# Mutating a nanobody against a DUF167 protein

Our target is a DUF167 domain-containing protein from Betaproteobacteria: MNVHARPGAKKDAVAGIFDNKLKVALAAPPVDGKANAKLCAFLAKKIGTAKSGVTLISGETSRDKRVRISGVAPEAVLKALSPEEN

Our starting nanobody, numbered sequentially along its chain, is: QVQLVESGGSLVQPGGSLRLSCAASGRTSSILIMGWFRQAPGKEREFVAAILWDGSSANYADSAKGRFTLSRDNTKNTVYLQMNSLKPDDTAVYYCAALALTEEMLKTGKYNYWGQGTQVTVSS

A model of the two together, with the target as the first chain:
Amino acid sequence: MNVHARPGAKKDAVAGIFDNKLKVALAAPPVDGKANAKLCAFLAKKIGTAKSGVTLISGETSRDKRVRISGVAPEAVLKALSPEEN
Amino acid sequence: QVQLVESGGSLVQPGGSLRLSCAASGRTSSILIMGWFRQAPGKEREFVAAILWDGSSANYADSAKGRFTLSRDNTKNTVYLQMNSLKPDDTAVYYCAALALTEEMLKTGKYNYWGQGTQVTVSS
């Protein structure tokens, strides 16, 4: 899954789509190791998979990143990414 | 933009096997989920199976469980539907679909790219 990360936010949130990427705001400093770890943890919690179920594939030093999702059904991923959960 | 092309649809005997392929092209990096749907004459289109584009997880409709296997080659933009123990009730046009990251997809939760379909006929 392609992600456009925005560190330095007030809270972690999915913030829509940017350039066919999932836009994710992160309450973390723009230090690559901290922002990357928080991105993977936030998405794993939001999707409902284990902490290791979201891993960074590429973009370690870029705002444009790729993550791998595992350990969940495809429909659960779609439901988790919807802006409204009702 | 994503384009999907199905292939492998054929006439087979009951109890036979068939492998469908779906080749994706264009902005394939935006794909999150690939799915298979089918529509029999006089029926509504129904879900068959889906797979995560980047992951190993798949889920199946009850009618497909234990008979159909959905897979992806990690080196190709292609998914495969292996269909075993085919029955006359499996006769349908099979459609490949992609769920790509767009604002519309986040609002609707619907597959946003579709192939033209491939005919599968199971008859003695």
């Amino acid at each position: 899954m392609n992600v456009h990360a925005r560190p330095g936010a007030k809270k972690d949130a999915v913030a829509g789509i940017f350039d066919n990427k999932l836009k994710v705001a992160l309450a973390a400093p723009p230090v690559d190791g901290k922002a990357n770890a928080k991105l993977c943890a936030f998405l794993a919690k939001k999707i409902g998979t284990a902490k290791s179920g979201v891993t960074l594939i590429s973009g370690e030093t870029s705002r444009d990143k790729r993550v791998r999702i595992s350990g969940v059904a495809p429909e659960a991923v779609l439901k988790a990414l919807s802006p409204e959960e009702n | 933009q994503v384009q999907l092309v199905e292939s492998g649809g054929s006439l087979v005997q009951p109890g036979g096997s068939l492998r469908l392929s779906c080749a994706a092209s264009g902005r394939t990096s935006s794909i999150l989920i690939m799915g298979w749907f089918r529509q029999a004459p006089g029926k509504e289109r129904e879900f068959v199976a889906a797979i995560l584009w980047d992951g190993s997880s798949a889920n199946y409709a009850d009618s497909a469980k234990g008979r159909f296997t959905l897979s992806r080659d990690n080196t190709k933009n292609t998914v495969y539907l292996q269909m075993n123990s085919l029955k006359p009730d499996d006769t349908a046009v099979y459609y490949c679909a992609a769920l790509a990251l767009t604002e519309e997809m986040l609002k609707t939760g619907k597959y946003n790219y579709w192939g033209q379909g491939t005919q599968v006929t199971v008859s003695s």

Every structure and outcome we discuss is a computer prediction of binding, with nothing measured at the bench.

## M34→V

We begin in CDR1, where M34 has no lasting contact with the target. With valine here, computed binding is essentially unchanged, and the starting design remains our incumbent, the best so far. V34 makes no steady contact either, although binder S56 picks up a hydrogen bond to the backbone of target I69.

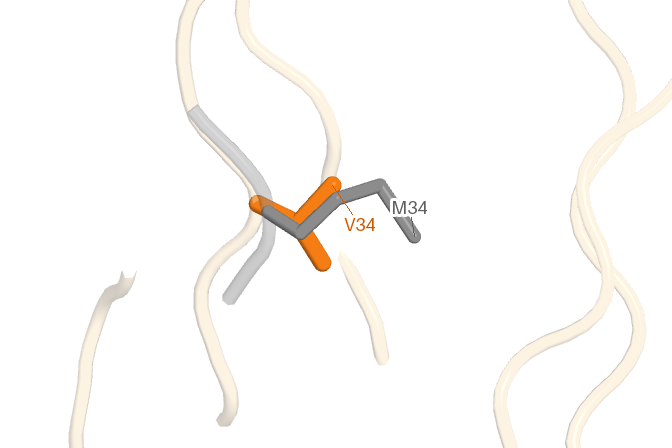
M34→V is shown with the old side chain gray and the new one orange; target residues are blue in close-ups, but none is near enough to draw here. The close-ups each come from a single predicted structure, whose polar contacts are dashed; some don't hold up in repeat predictions, and the text doesn't count them.

## Y111→H

Next we put histidine in place of CDR3's Y111, which only grazes target E75. The modelled interface deteriorates sharply. The mutant has no reliable placement on the target, which so faint a contact does not explain. Perhaps the tyrosine supports the shape of its own loop.

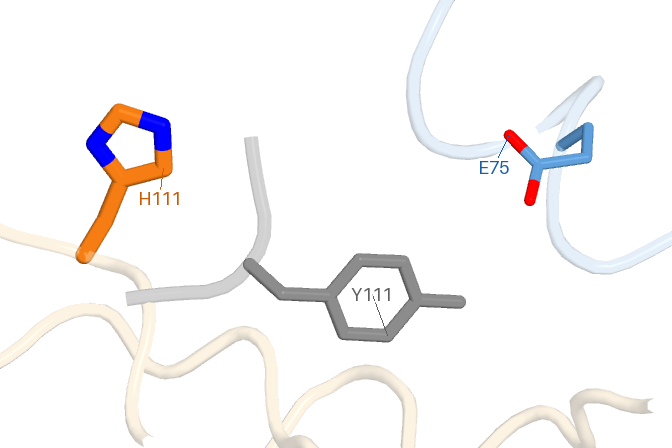
Y111→H is overlaid on the incumbent's pose beside target E75.

## L101→H

Now histidine replaces L101, a CDR3 residue resting against target I17. This is expected to hurt badly. No convincing complex emerges, plausibly because a flat, polar ring is a poor substitute for leucine against a hydrocarbon side chain.

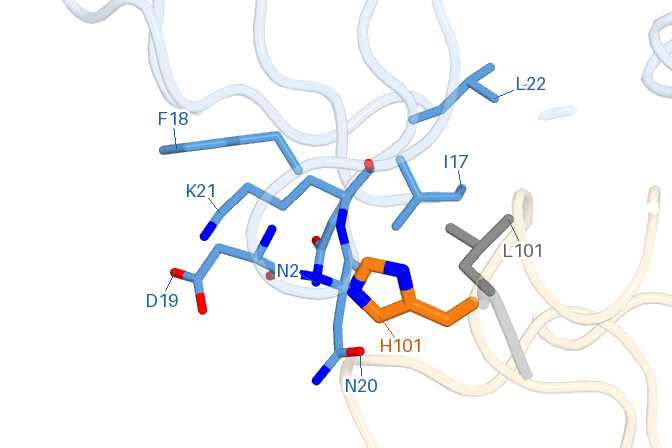
L101→H is overlaid on the incumbent's pose near target I17, N20, K21 and L22.

## L52→F, G55→E and E103→S

In CDR2, L52 lies against target I69, P74 and V77, while G55 skims target R68 and I69. In CDR3, E103 leans on target I17. With phenylalanine, glutamate and serine in their respective places, the predicted effect is neutral, and we keep the incumbent.

F52 adds target V72 and A73 to its neighbours, while E55 and S103 make only glancing contacts. Elsewhere, binder R27 and L101 gain hydrogen bonds to target N20, but binder S57 loses its bond to target V72. Gains and losses may cancel.

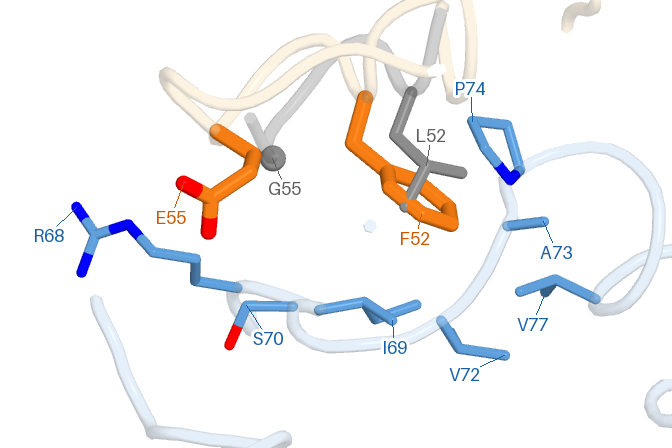
L52→F and G55→E are shown with target R68, I69, V72, P74 and V77.

## S57→R, T102→D and E103→S

CDR2's S57 hydrogen-bonds to the backbone of target V72. In CDR3, T102 brushes target I17 and N20, and E103 rests on that same isoleucine. Mutating all three is predicted to diminish binding greatly, leaving no dependable pose. Since S103 is tolerated in the previous mutant, suspicion falls on the bulky arginine or the new aspartate, though neither is tested alone.

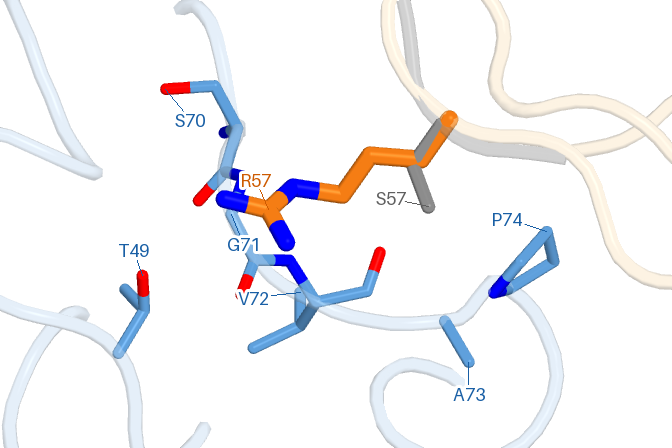
S57→R is overlaid on the incumbent's pose near target G71, V72 and A73.

## I33→H

I33, in CDR1, sits against target P74. When it becomes histidine, computed binding goes down steeply, and the nanobody cannot be placed with confidence. The proline ring offers a nonpolar surface, which probably suits isoleucine better than a side chain whose nitrogens need hydrogen-bond partners.

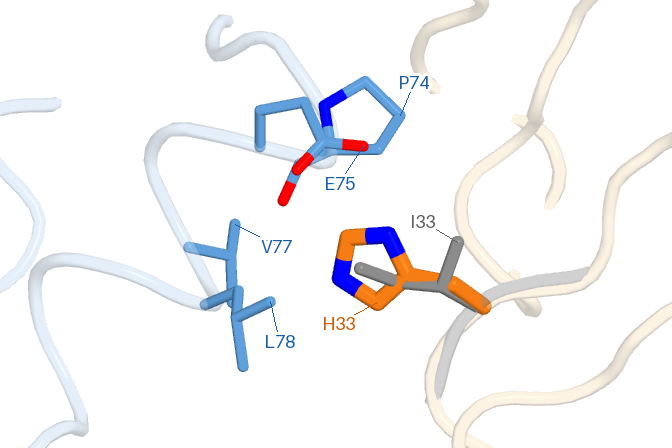
I33→H is overlaid on the incumbent's pose near target P74, E75, V77 and L78.

## G55→K

Here lysine replaces CDR2's G55, which lightly touches target R68 and I69. The predicted effect is strongly negative, with no trustworthy complex. Glutamate is tolerated here alongside other mutations, so simply adding a side chain seems an unlikely cause. Repulsion from target R68 is a better guess.

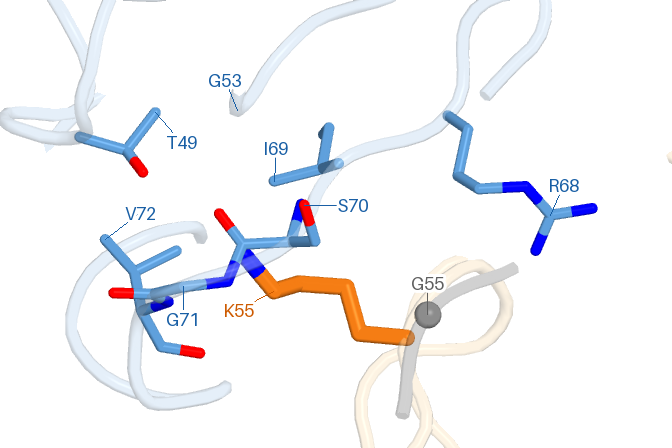
G55→K is overlaid on the incumbent's pose near target R68, I69 and S70.

## S30→L, D54→P and L101→E

This mutant alters every CDR. Binder S30 grazes target N20, and binder L101 rests on target I17. Binder D54 hydrogen-bonds to the backbone of target M1 and forms a salt bridge with target R66.

The combination is expected to hurt severely, and it yields no credible pose. Proline cannot make aspartate's salt bridge, and glutamate brings charge to a hydrophobic contact, but we cannot divide the blame among the three.

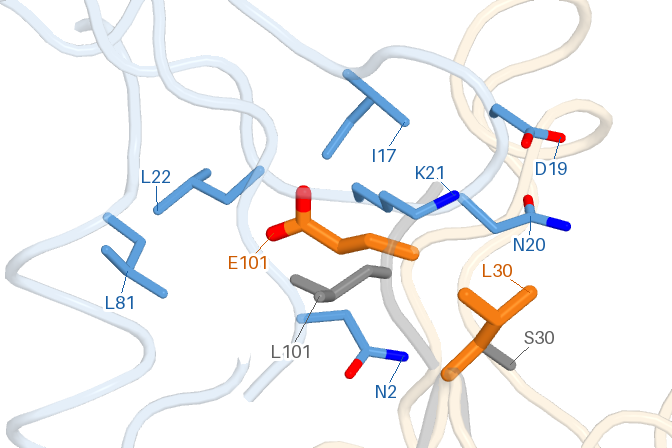
L101→E and S30→L are overlaid on the incumbent's pose near target N2, I17 and N20.

## S30→N, A50→D and N59→E

Along with CDR1's S30, at the edge of target N20, we mutate A50 and N59, two CDR2 residues that meet target P74. Computed binding goes far down, and the binding orientation becomes uncertain. Crowding two carboxylates around a proline may be costly, since they would shed water and repel each other.

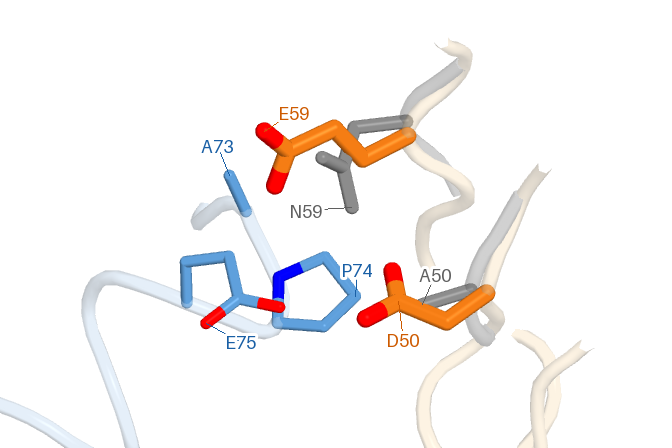
N59→E and A50→D are overlaid on the incumbent's pose near target A73, P74 and E75.

## S29→D

In CDR1, S29 uses its backbone to hydrogen-bond with target N2. With aspartate here, the modelled interface improves greatly, and this mutant becomes the incumbent.

D29 keeps that bond, adds a side-chain bond to target N2, and reaches target R66 through its backbone. Binder R27 gains a hydrogen bond to target N20, binder D54 pairs backbones with target I69, and binder N59 meets target E75. Aspartate is a good acceptor for asparagine's amide and suits a positive neighbourhood, so it may help seat the surrounding loops.

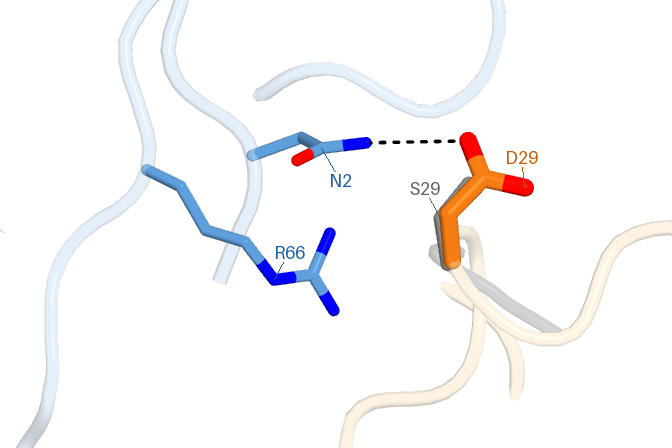
S29→D is shown with target N2 and R66.

## M34→V alongside D29

Carrying D29 forward, we revisit valine at M34, which still has no steady target partner. This time the predicted effect is strongly negative. V34 makes no lasting contact, yet binder R27 loses its links to target D19 and N20, and binder D54 loses its salt bridge to target R66. A smaller side chain may shift the loops from within, which could matter more once CDR1 is closely engaged.

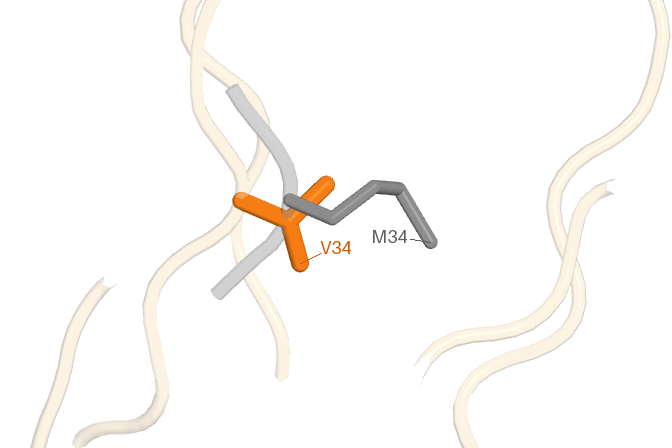
M34→V is shown with no target residue near enough to draw.

## W53→E

CDR2's W53 only just reaches target R66. Replacing it with glutamate is predicted to diminish binding sharply.

E53 does form a salt bridge with target R66 and a hydrogen bond to the backbone of target M1. However, binder D54 gives up its own bond to M1, binder L52 leaves target I69, and binder R27 loses its bond to target N20. The new acid seems to compete with its neighbour, and the large ring may be needed to shape the loop.

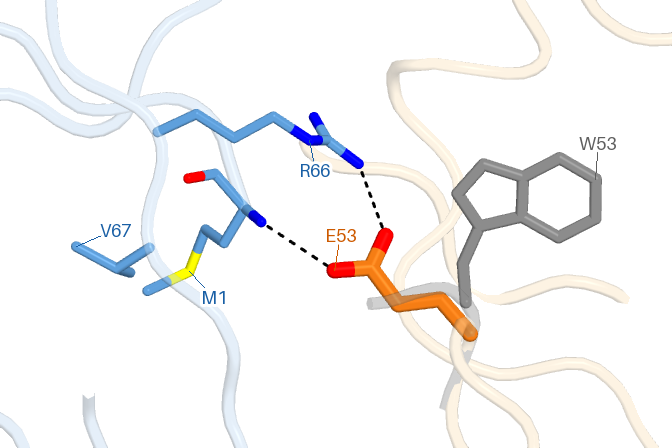
W53→E is shown with target M1, R66 and V67.

## S30→L

In this incumbent, CDR1's S30 fits against target N20. With leucine as the sole mutation, computed binding goes down heavily. L30 still meets N20, and binder D54 gains a salt bridge to target R68, but binder R27 loses its bonds to target D19 and N20, and binder L52 leaves target I69. The extra bulk probably displaces the arginine.

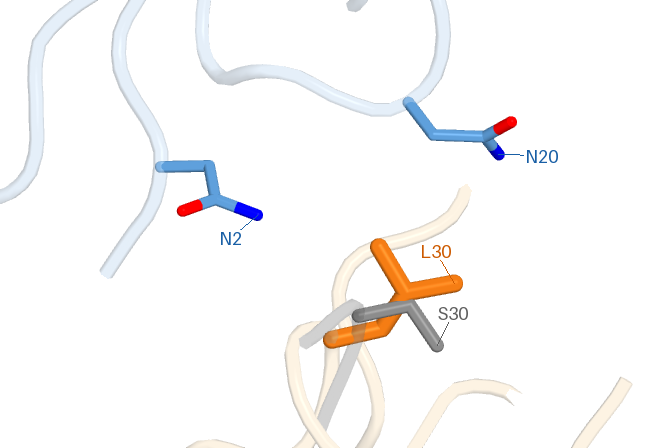
S30→L is shown with target N2 and N20.

## R27→Q, D54→Q and G109→F

CDR1's R27 forms a salt bridge with target D19 and a hydrogen bond with target N20. CDR2's D54 pairs with target R66 and bonds to the target backbone at M1 and I69. CDR3's G109 skims target L78.

With all three mutated, the modelled interface deteriorates markedly. Q27 barely reaches N20, Q54 hydrogen-bonds to R66 and keeps the I69 backbone link, and F109 adds little. Losing both salt bridges is the likeliest cause, though no mutation is isolated.

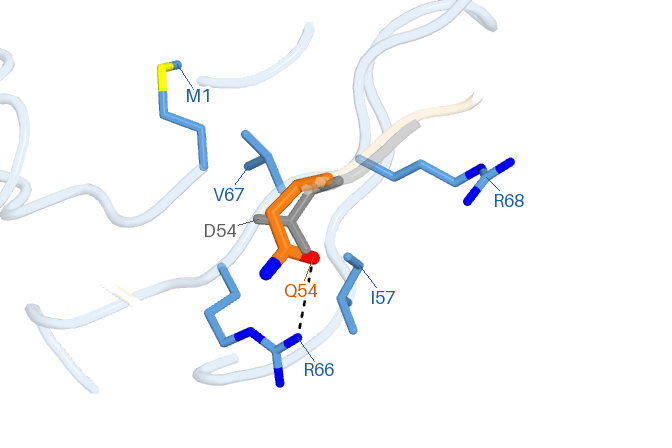
D54→Q is shown with target M1, I57, R66 and R68.

## G55→R

We return to binder G55, on the fringe of target R68 and I69, now with arginine. This is expected to hurt considerably. R55 finds no stable partner, and although binder S56 gains contacts, binder R27, D29 and D54 lose hydrogen bonds to target N20, N2 and M1, respectively. As with lysine, positive charge near target R68 may be the trouble.

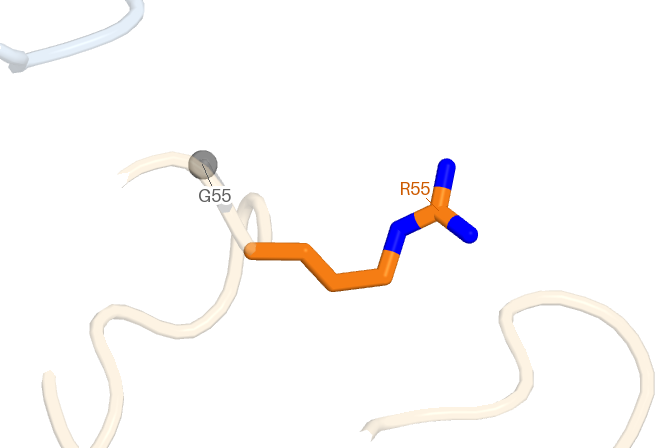
G55→R is shown with the old binder laid onto the new pose and no target residue near enough to draw.

## L52→Y, D54→T and L106→Y

Binder L52 covers target I69, P74 and V77, while binder D54 holds target M1, R66 and I69. In CDR3, L106 nestles against target I17, L81 and P83. The predicted effect of replacing them is large and negative, and no well-defined complex results. Threonine forfeits the salt bridge, and the tyrosines may be too large or polar for these leucine sites.

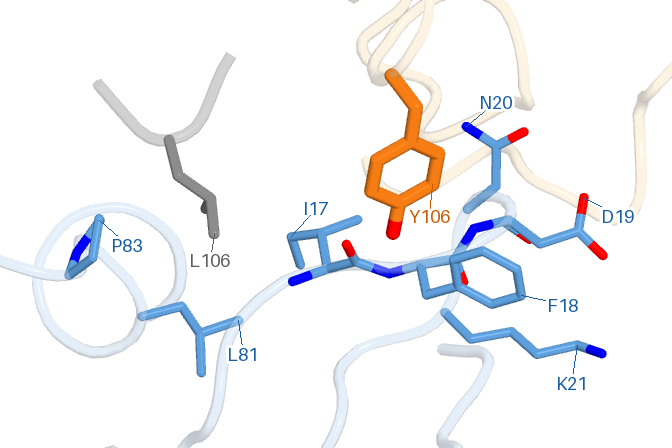
L106→Y is overlaid on the incumbent's pose near target I17, L81 and P83.

## I33→V, S57→Q and L101→S

Binder I33 touches target P74, and binder S57 bonds to the target backbone at G71 and V72. Binder L101 now lies among target I17, N20, K21 and L22, with a backbone hydrogen bond to N20. Together, the mutations are predicted to diminish binding drastically. We get no reliable pose, but shrinking two hydrophobic residues plausibly leaves gaps, and glutamine may overshoot serine's short bonds.

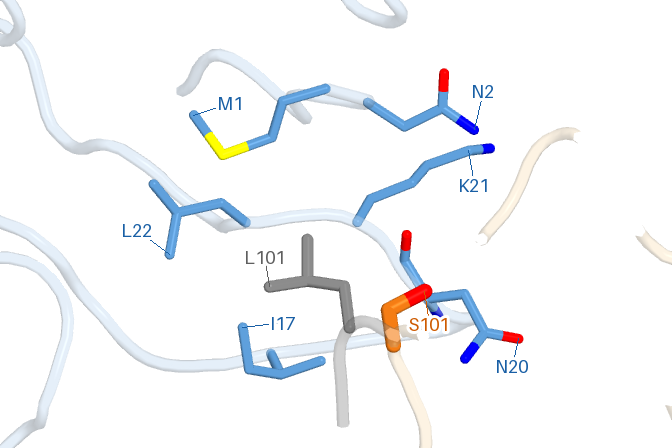
L101→S is overlaid on the incumbent's pose near target I17, N20, K21 and L22.

## M105→G, T108→N and N112→D

These all lie in CDR3, where M105 rests on target L78, and T108 and N112 have no persistent target contact. The trio is predicted to boost binding, and we carry it forward in a new incumbent.

G105 hardly touches L78, and N108 and D112 remain without steady partners. Binder I33 and L106 now close onto target L78, while binder A50 leaves target P74 and L106 leaves target P83. Removing methionine may let its neighbours fit better, but the credit belongs to the set.

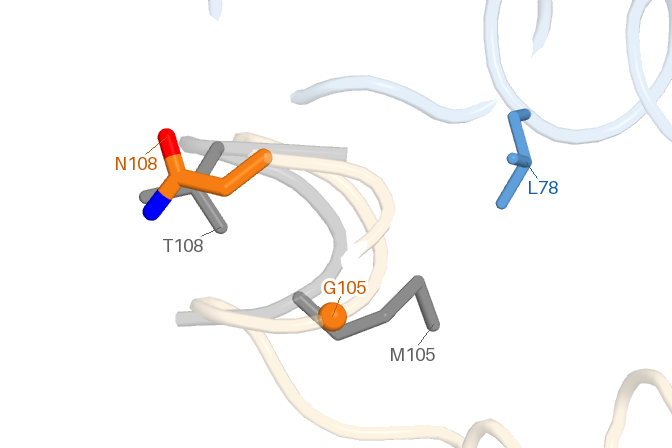
M105→G and T108→N are shown with target L78.

## L101→E, G105→W and L106→I

Within CDR3, L101 now contacts target M1, I17, N20, K21 and L22. Binder G105 brushes target L78, and binder L106 lies against target I17, L78 and L81. With these mutations, computed binding goes down dramatically, and the mutant finds no convincing placement. Burying glutamate is a likely cost, while tryptophan and the differently branched isoleucine may upset the fit around target L78.

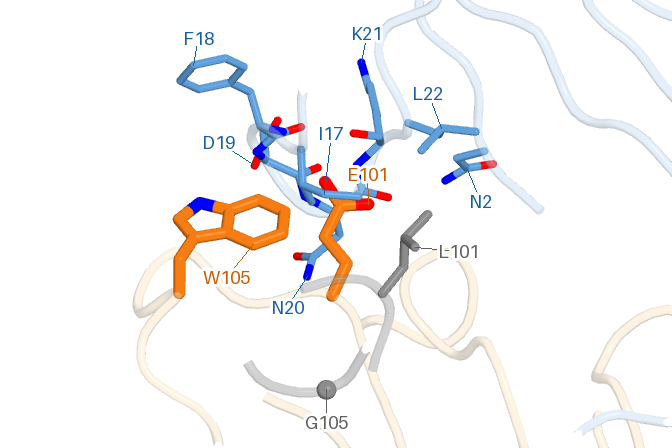
L101→E and G105→W are overlaid on the incumbent's pose near target I17, N20, K21 and L22.

## The design with S29→D, M105→G, T108→N and N112→D

Our best design has a confidently modelled interface and far better predicted binding than the start: QVQLVESGGSLVQPGGSLRLSCAASGRTDSILIMGWFRQAPGKEREFVAAILWDGSSANYADSAKGRFTLSRDNTKNTVYLQMNSLKPDDTAVYYCAALALTEEGLKNGKYDYWGQGTQVTVSS

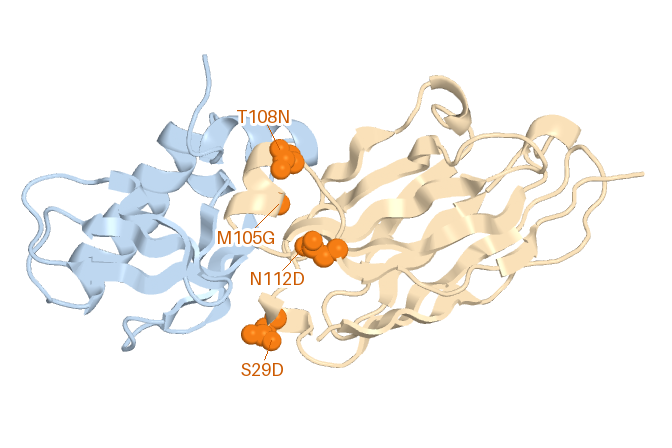
The whole complex shows the target in pale blue and the binder in pale orange, with the mutated side chains as orange spheres.

So what does this target want? The predictions favor hydrophobic side chains on two patches. Binder I33, L52 and L99 cover target I69 and the helix bearing P74, V77 and L78. Binder L101 fits around target I17 and L22, and binder L106 spans the two patches. Every mutant with a polar or charged residue at 101 fares far worse in the model.

Around this core, the predictions favor matched polar partners: binder D29 with target N2, binder D54 with target R66 and nearby backbone, binder R27 with target D19, and a small hydrogen-bond donor at binder 57 for the backbone of target V72. They also favor glycine at binder 105, at least together with N108 and D112.

On the binder, they argue against positive charge at 55, leucine at 30, histidine or paired acids facing target P74, and casual replacement of M34, W53 or Y111, which seem to matter despite little target contact. Above all, they favor new contacts that leave the existing hydrogen bonds and salt bridges in place.